# Shaping a minibinder against an ArsR-type protein

The binder covers a mostly helical surface of a bacterial HTH arsR-type domain-containing protein. Helices from the early part of the target chain, a short loop and the C-terminal helix form a patch of leucine, valine, alanine and methionine, accompanied by charged side chains and exposed backbone.

Target sequence: MTDKPLSADELVEALKALANPVRMQIVEWLRDQEGEFAEYEPIADRTEVGVCISHLKAKSGLAQSTVSSYMSTLERAGLVHSTRVGKWTHFKLDEERMKAVADAVSGR

Starting binder, 79 residues in four helices: MSKEELAIELFLELMSLMSQFSEEHGDAAVDFFAEWLAASSEEERERLQKAFLEENPDVDPELFEKFVRLKEELREARS

Predicted starting complex, target first:
């Protein structure tokens, strides 16, 4: 439970970050990363750091720069967090942030 | 399904529908839907909606009504 609500600017930024079908698809994959990424051998503990960018690229079929740009957009909005393990960046969905955005919309 | 899980699922459905509108109507639709959802009063929401629909007469009215209904369902799930 956060001790302060999202600002209007934070809410708008999060909503815009989700307003892309492919970014939404990535978010939905990250909500079930065990199931969605079962075919990819994890490089690090996904419960700690999330999914490796190479697996996001492979599953999405997108160019590396496109995946990086989409993940940067989601991270800037606070919806994912990045952690570098070795040479590979991993991304984990911020479930509490997702709930906070949904709560903010529901309250309006 | 818990109230929290229902709210997240409704929210994701709402965002999925917003993404469909943005793909069909461009970045201006993204700005509208984000501002509409973030509006703090019904008066502001009605003003934004009227302006958007006047500028975008080709918006599918049944799909837009579904978007408005999903937002209300999300609000109800909160309580």
């Amino acid at each position: 439970m956060t001790d302060k609500p999202l600002s209007a600017d934070e809410l708008v930024e999060a909503l815009k970050a989700l307003a892309n079908p492919v970014r939404m698809q990535i978010v939905e994959w990250l909500r079930d990363q065990e199931g969605e990424f079962a075919e990819y051998e994890p490089i690090a503990d996904r419960t700690e750091v999330g999914v490796c960018i190479s697996h996001l690229k492979a599953k999405s079929g997108l160019a590396q720069s496109t995946v990086s740009s989409y993940m940067s957009t989601l991270e800037r909005a606070g919806l994912v967090h990045s952690t570098r393990v070795g040479k590979w960046t991993h991304f984990k969905l911020d479930e509490e942030r997702m709930k906070a955005v949904a709560d903010a919309v529901s309250g309006r | 399904m818990s109230k929290e899980e229902l709210a997240i699922e409704l929210f994701l459905e709402l965002m999925s529908l917003m993404s469909q509108f943005s793909e069909e109507h461009g970045d201006a639709a993204v700005d509208f839907f984000a501002e509409w959802l973030a509006a703090s009063s019904e008066e502001e929401r009605e003003r934004l909606q009227k302006a958007f629909l006047e500028e975008n007469p080709d918006v599918d009215p049944e799909l837009f009504e579904k978007f408005v209904r999903l937002k209300e369902e999300l609000r109800e799930a909160r309580s």

Every verdict on binding here is a prediction drawn from a modeled interface, and neither structures nor outcomes are measured. Each round makes one or more swaps in the template, the best design so far.

## Round 1: S19N, D31Q, A34L, K71V

From what the model says, S19N, D31Q, A34L and K71V together likely diminish binding greatly. Binder N19 keeps the serine's contacts, and L34 reaches target L11, V12 and L15. However, binder Q31 loses the salt bridge to target K16, and V71 loses the hydrogen bond to the backbone of target V105. These polar losses may outweigh the new packing.

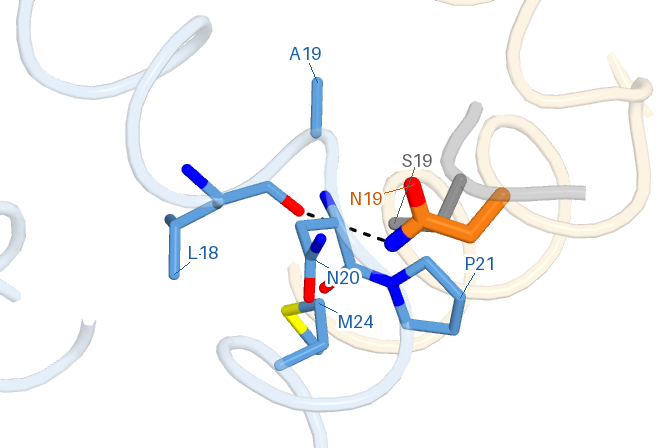
S19N, with the old side chain gray, the new one orange, and target L18, A19, N20, P21 and M24 blue. The close-ups each come from a single predicted structure, whose polar contacts are dashed; the text goes by what most predictions agree on, which may be fewer bonds.

## Round 2: L37T

Scoring L37T suggests poorer predicted binding. The leucine, on binder helix 2, rests against target L15, whereas the shorter, more polar threonine touches target V105. Binder D31 and A34 also lose hold of target K16, so the leucine may help seat the whole helix. The starting design remains the template.

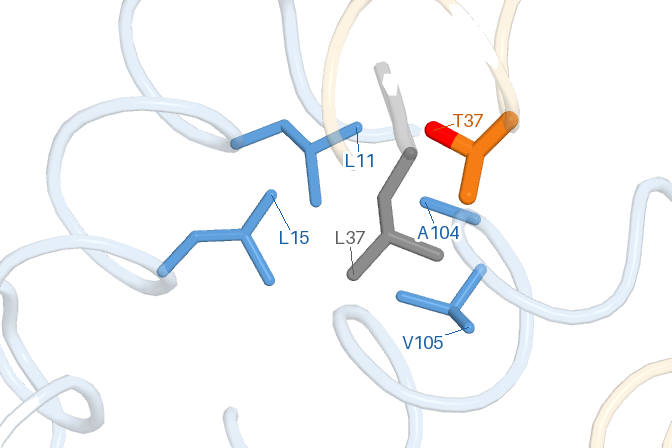
L37T beside target L11, L15, A104 and V105.

## Round 3: S19A

With S19A, predicted affinity improves over the template. The serine, on binder helix 1, hydrogen-bonds to the backbone of target L18 and N20. Alanine gives up those bonds but still nestles against target A19, N20 and P21. Perhaps the hydroxyl costs more to strip of water than its bonds repay. S19A is carried forward.

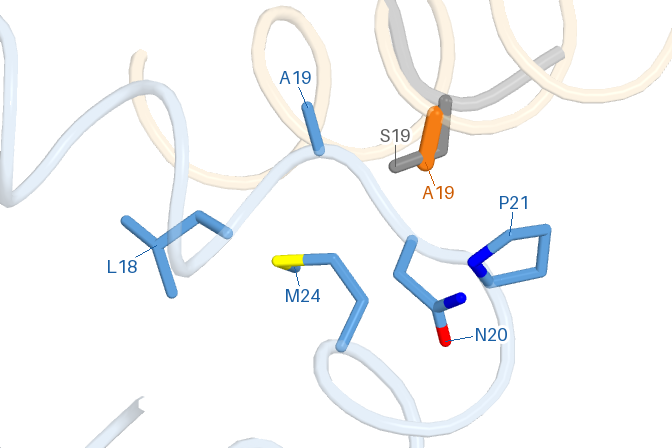
S19A against target L18, A19, N20 and P21.

## Round 4: E4K, S22N, L37V, L74E

Now, when it comes to E4K, S22N, L37V and L74E, predicted binding gets much worse. The binder cannot be placed reliably, so we have only the old contacts to reason from. E4K reverses a charge that pairs with target K99, and L74E puts an acid where leucine lies against target V105 and S106. Either could hurt, but neither is tested alone.

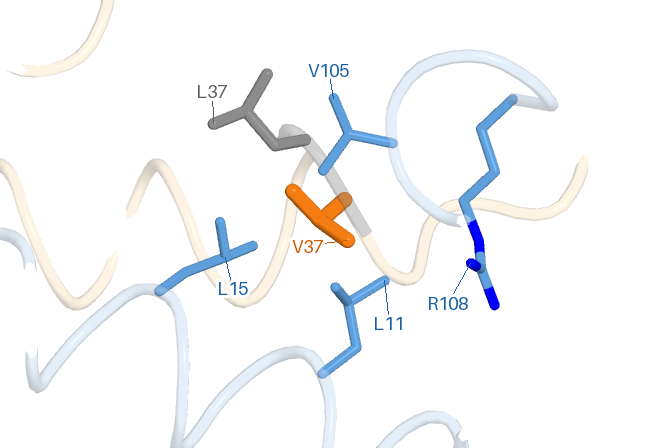
L37V near target L11, L15, V105 and R108, with the variant laid onto the earlier design's pose.

## Round 5: F11S, L12D, R45F, L74F

Once F11S, L12D, R45F and L74F are in the sequence, affinity is expected to be far lower. Again, no trustworthy arrangement emerges. In the template, binder F11 spans target L18, V101, A102 and V105, a nonpolar space that serine could hardly fill. R45F also removes a hydrogen-bond donor to the backbone of target R108.

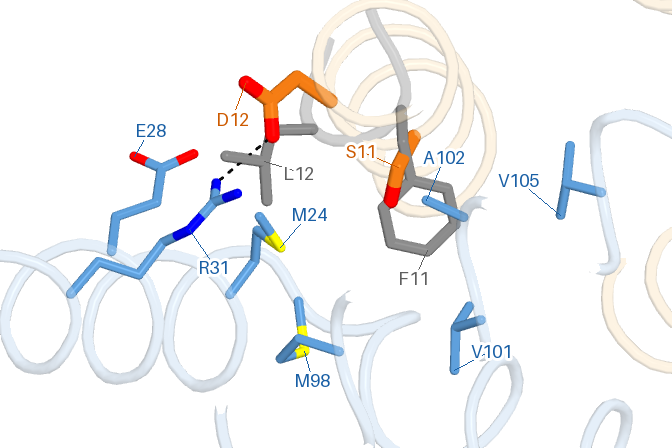
F11S and L12D among target M24, R31, V101, A102 and V105.

## Round 6: L14I, A34Q, A38E, L74F

According to the model, L14I, A34Q, A38E and L74F likely weaken binding severely. The variant's position on the target is uncertain. In the template, binder A34 and A38 sit against target K16 and L11 respectively, so longer polar side chains may crowd helix 2, though the other swaps could share the blame.

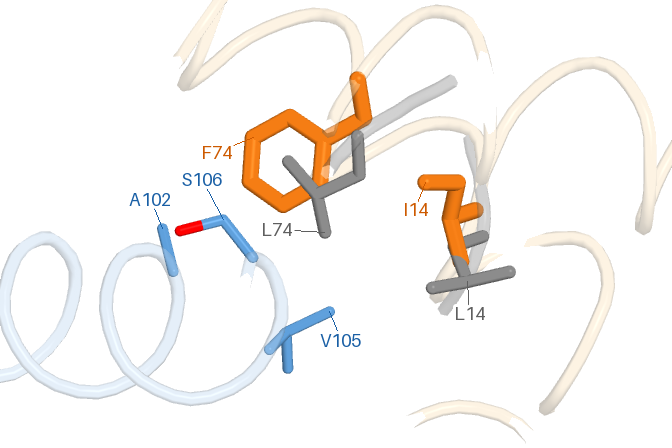
L74F and L14I beside target A102, V105 and S106.

## Round 7: A19E

Scoring A19E suggests much poorer binding in the model. The glutamate still touches target N20 and P21 but leaves target A19. Binder M18 also loses target A19, and binder E23 loses target P21. This lone swap suggests that a long, charged side chain fits badly where helix 1 meets the target loop.

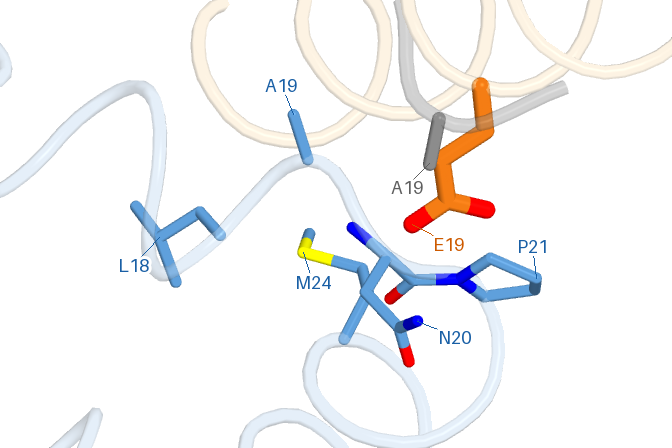
A19E facing target A19, N20 and P21.

## Round 8: A19M, E23L

With A19M and E23L, predicted affinity falls far below the template's. Methionine, like glutamate, loses target A19, while binder L23 fails to keep the contact with target P21. Since methionine is uncharged, size looks like the shared problem at binder position 19, although E23L may contribute.

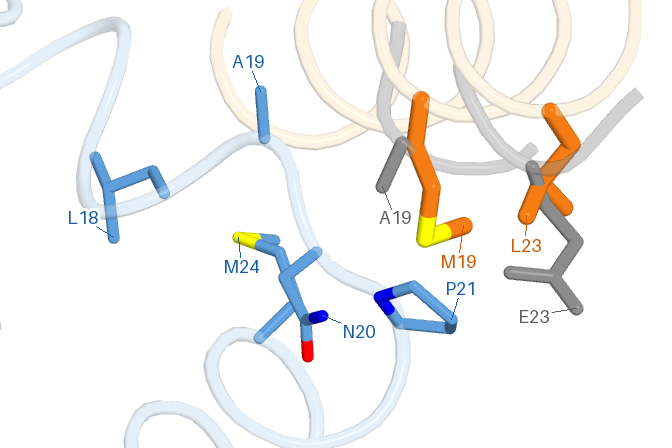
A19M and E23L near target A19, N20, P21 and M24.

## Round 9: S16R, A28D

When it comes to S16R and A28D, predicted binding gets better. Binder S16 only grazes target M24 and E28. Arginine is long enough to lie along the methionine and form a salt bridge with the glutamate, although binder E9 loses its bridge to target R31. Binder position 28 makes no lasting contact before or after, so S16R is the likelier cause, without being isolated. Both swaps join the template.

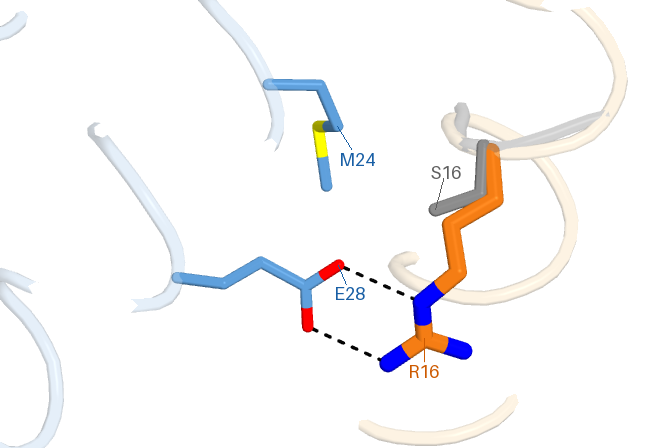
S16R alongside target M24 and E28.

## Round 10: F11Y, K71H

Once F11Y and K71H are in the sequence, affinity is expected to be about unchanged. Binder Y11 keeps target A102 and V105 but loses V101. Binder H71 retains the hydrogen bond to the backbone of target V105, though not to R108. Preserving an aromatic ring and a donor may be enough. The template stays as it is.

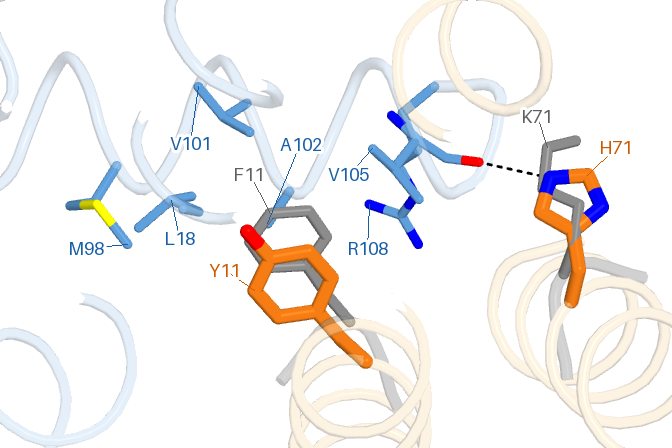
F11Y and K71H with target V101, A102, V105 and R108.

## Round 11: A38Y, L74Y

From what the model says, A38Y with L74Y likely diminishes binding. Binder Y38 reaches target A8 but gives up a backbone hydrogen bond to target R108, and Y74 adds a bond to the backbone of target A102. Meanwhile, binder V30 and A34 lose target A19 and K16, hinting that the added bulk shifts helix 2.

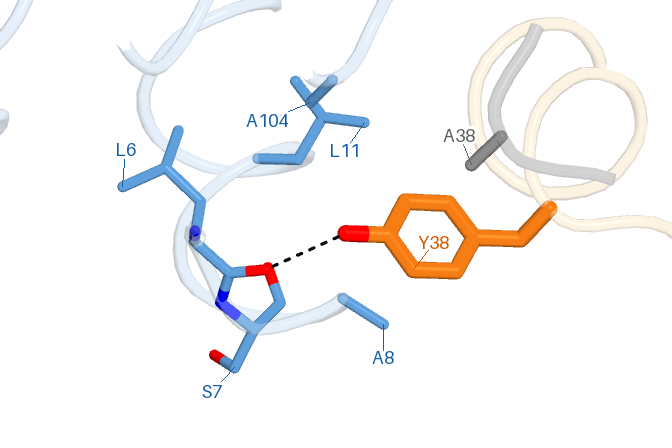
A38Y near target A8 and L11, with the old binder laid onto the new pose.

## Round 12: L37E, R78D

Scoring L37E with R78D suggests far poorer predicted binding. Binder E37 puts a charge against nonpolar target L15. On helix 4, R78D replaces a salt bridge to target D103 with two neighboring negative charges. Both changes look costly, and a new bridge from binder D78 to target R108 apparently cannot compensate.

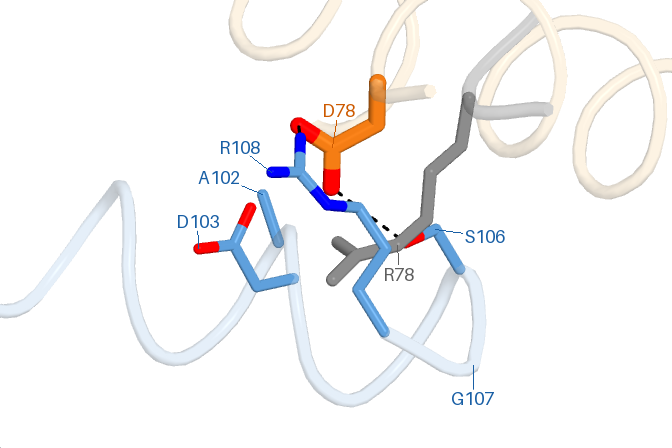
R78D beside target D103, S106, G107 and R108.

## Round 13: E4D, K71L

With E4D and K71L, computed affinity drops sharply versus the template. Binder position 4 only brushes target K99 either way. Binder L71 still touches target V105, but its side chain cannot donate the lysine's hydrogen bonds to the backbone of target V105 and R108. That loss is the more plausible explanation.

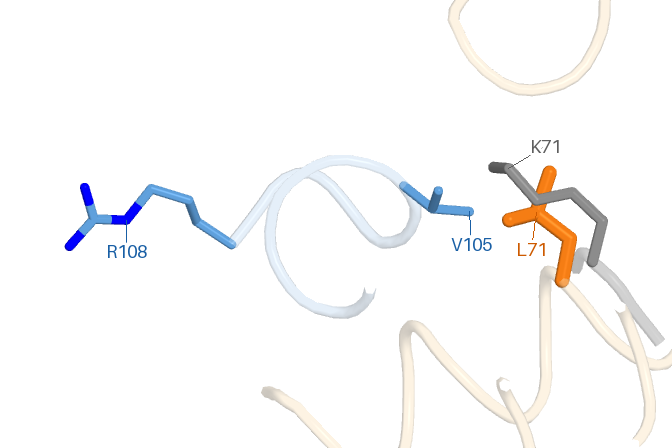
K71L next to target V105 and R108.

## Round 14: L12V, R45F, L74F, R78Y

Now, for L12V, R45F, L74F and R78Y, modeled binding gets much worse. Binder V12 trades target M24 for E28, and F74 adds target A102. But binder F45 loses the hydrogen bond to target R108, Y78 loses the salt bridge to target D103, and K71 loses its bond to target V105. Aromatic packing seems a poor substitute for this polar network.

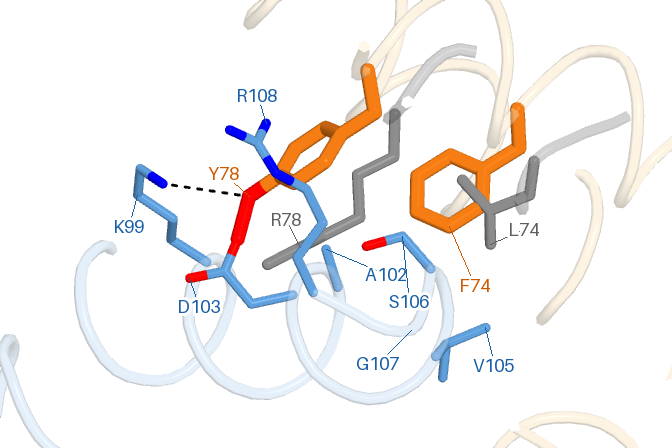
R78Y and L74F along target A102, D103, V105, S106 and R108.

## Round 15: K71L, R75K

Once K71L and R75K are in place, affinity is predicted to be much lower. Binder K75 settles against target S106, but L71 again forfeits the bonds to the target backbone. Rounds 1, 13 and 15 all put a nonpolar side chain here and all fare badly, strengthening the case for a donor at binder position 71.

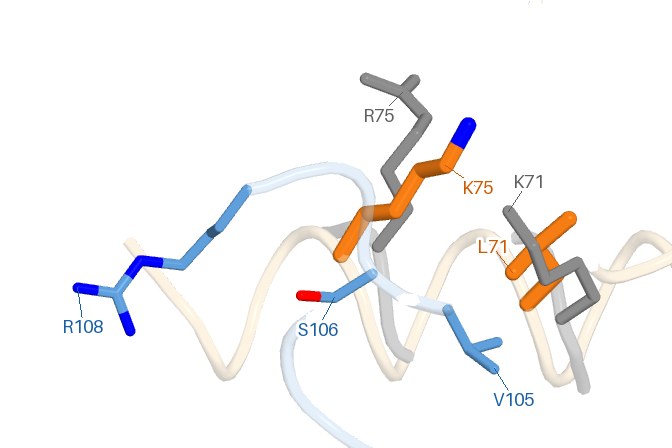
K71L and R75K near target V105, S106 and R108.

## Round 16: F11L, D31E, L37V, R78H

According to the model, F11L, D31E, L37V and R78H likely reduce binding. Binder E31 preserves the bridge to target K16, and V37 still touches target L15. However, the leucine at binder position 11 falls short of target V105, and binder H78 keeps only its packing against target S106. Lost reach at these two sites may explain the decline.

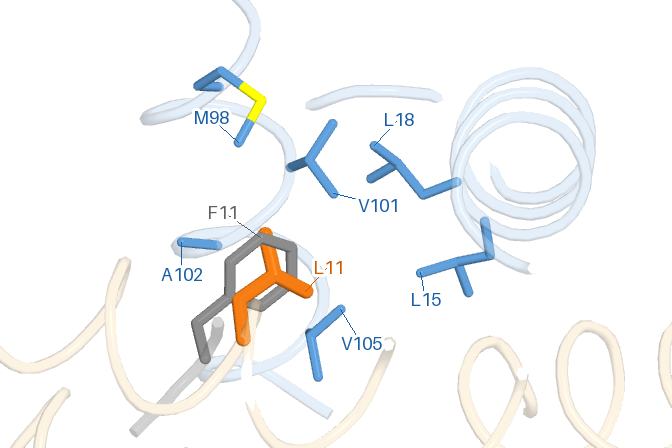
F11L among target L15, L18, V101, A102 and V105.

## Round 17: A7I, M15A, L74M, R75K

Scoring A7I, M15A, L74M and R75K suggests better predicted binding. Binder I7 reaches target A102 and S106, where alanine makes no steady contact. Flexible binder M74 adds target A102 while keeping V105 and S106, and K75 stays at the margin.

Binder A15 keeps target M24 but releases target L15 and L18, while binder F11 picks up target L15. Fuller packing on the target's C-terminal helix may explain the gain, but no single swap can be credited. All four are carried forward.

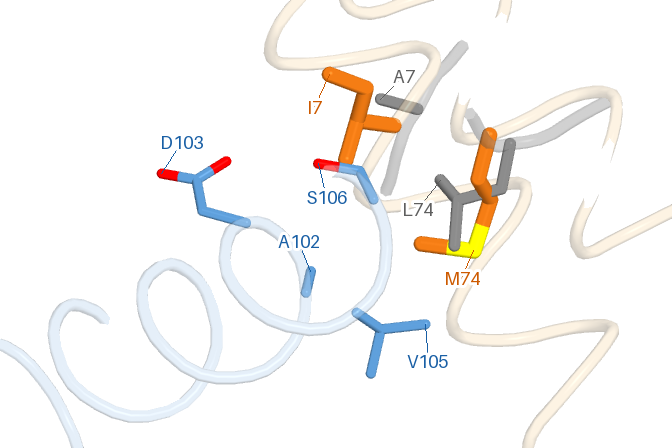
L74M and A7I against target A102, D103, V105 and S106.

## Round 18: F11M, V30N

With F11M and V30N, predicted affinity declines from the template's. Binder M11 holds target L18, V101 and A102 but misses L15 and V105, which the broad ring reaches. Polar binder N30 only skims target K16 and A19, where valine sits snugly. Either loss of packing could matter, and neither swap is kept.

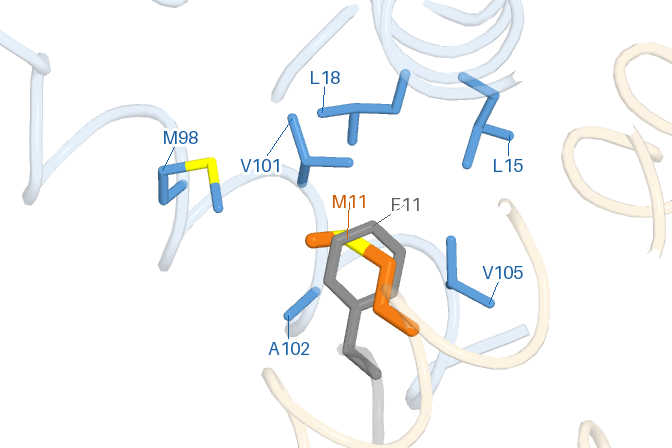
F11M surrounded by target L15, L18, V101, A102 and V105.

## The resulting design

The best design is the template from round 17, which is predicted to bind far better than the start. It carries A7I, M15A, S16R, S19A, A28D, L74M and R75K.

Final sequence: MSKEELIIELFLELARLMAQFSEEHGDDAVDFFAEWLAASSEEERERLQKAFLEENPDVDPELFEKFVRLKEEMKEARS

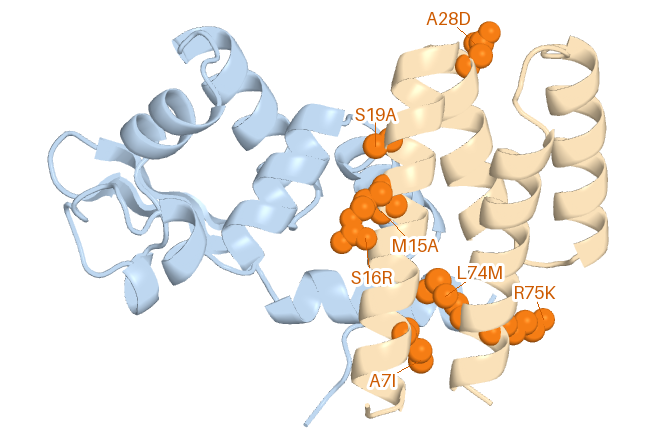
The final complex, with the target pale blue, the binder pale orange and side chains that differ from the start as orange spheres.

## What this target wants

The predictions favor a nonpolar center. An aromatic ring at binder position 11 spans target L15, L18 and the C-terminal helix, while leucine at 37 covers target L15. Isoleucine at 7 and methionine at 74 extend the packing over target A102 and S106, although their support comes from a combined swap.

Where the binder approaches closely, small side chains are favored. The clearest case is alanine at position 19, against the target loop. Grouped swaps suggest the same for binder positions 34 and 38.

Around this center, the favored design matches charges: binder R16 with target E28, binder D31 with target K16, and binder R78 near target D103. It also offers hydrogen-bond donors at binder positions 45 and 71 to the target's C-terminal backbone.

The predictions argue against long side chains at binder position 19, polar ones at 37 and nonpolar ones at 71. Less directly, they discourage losing the ring at 11, adding a ring or an acid at 74, and replacing the arginine at 78.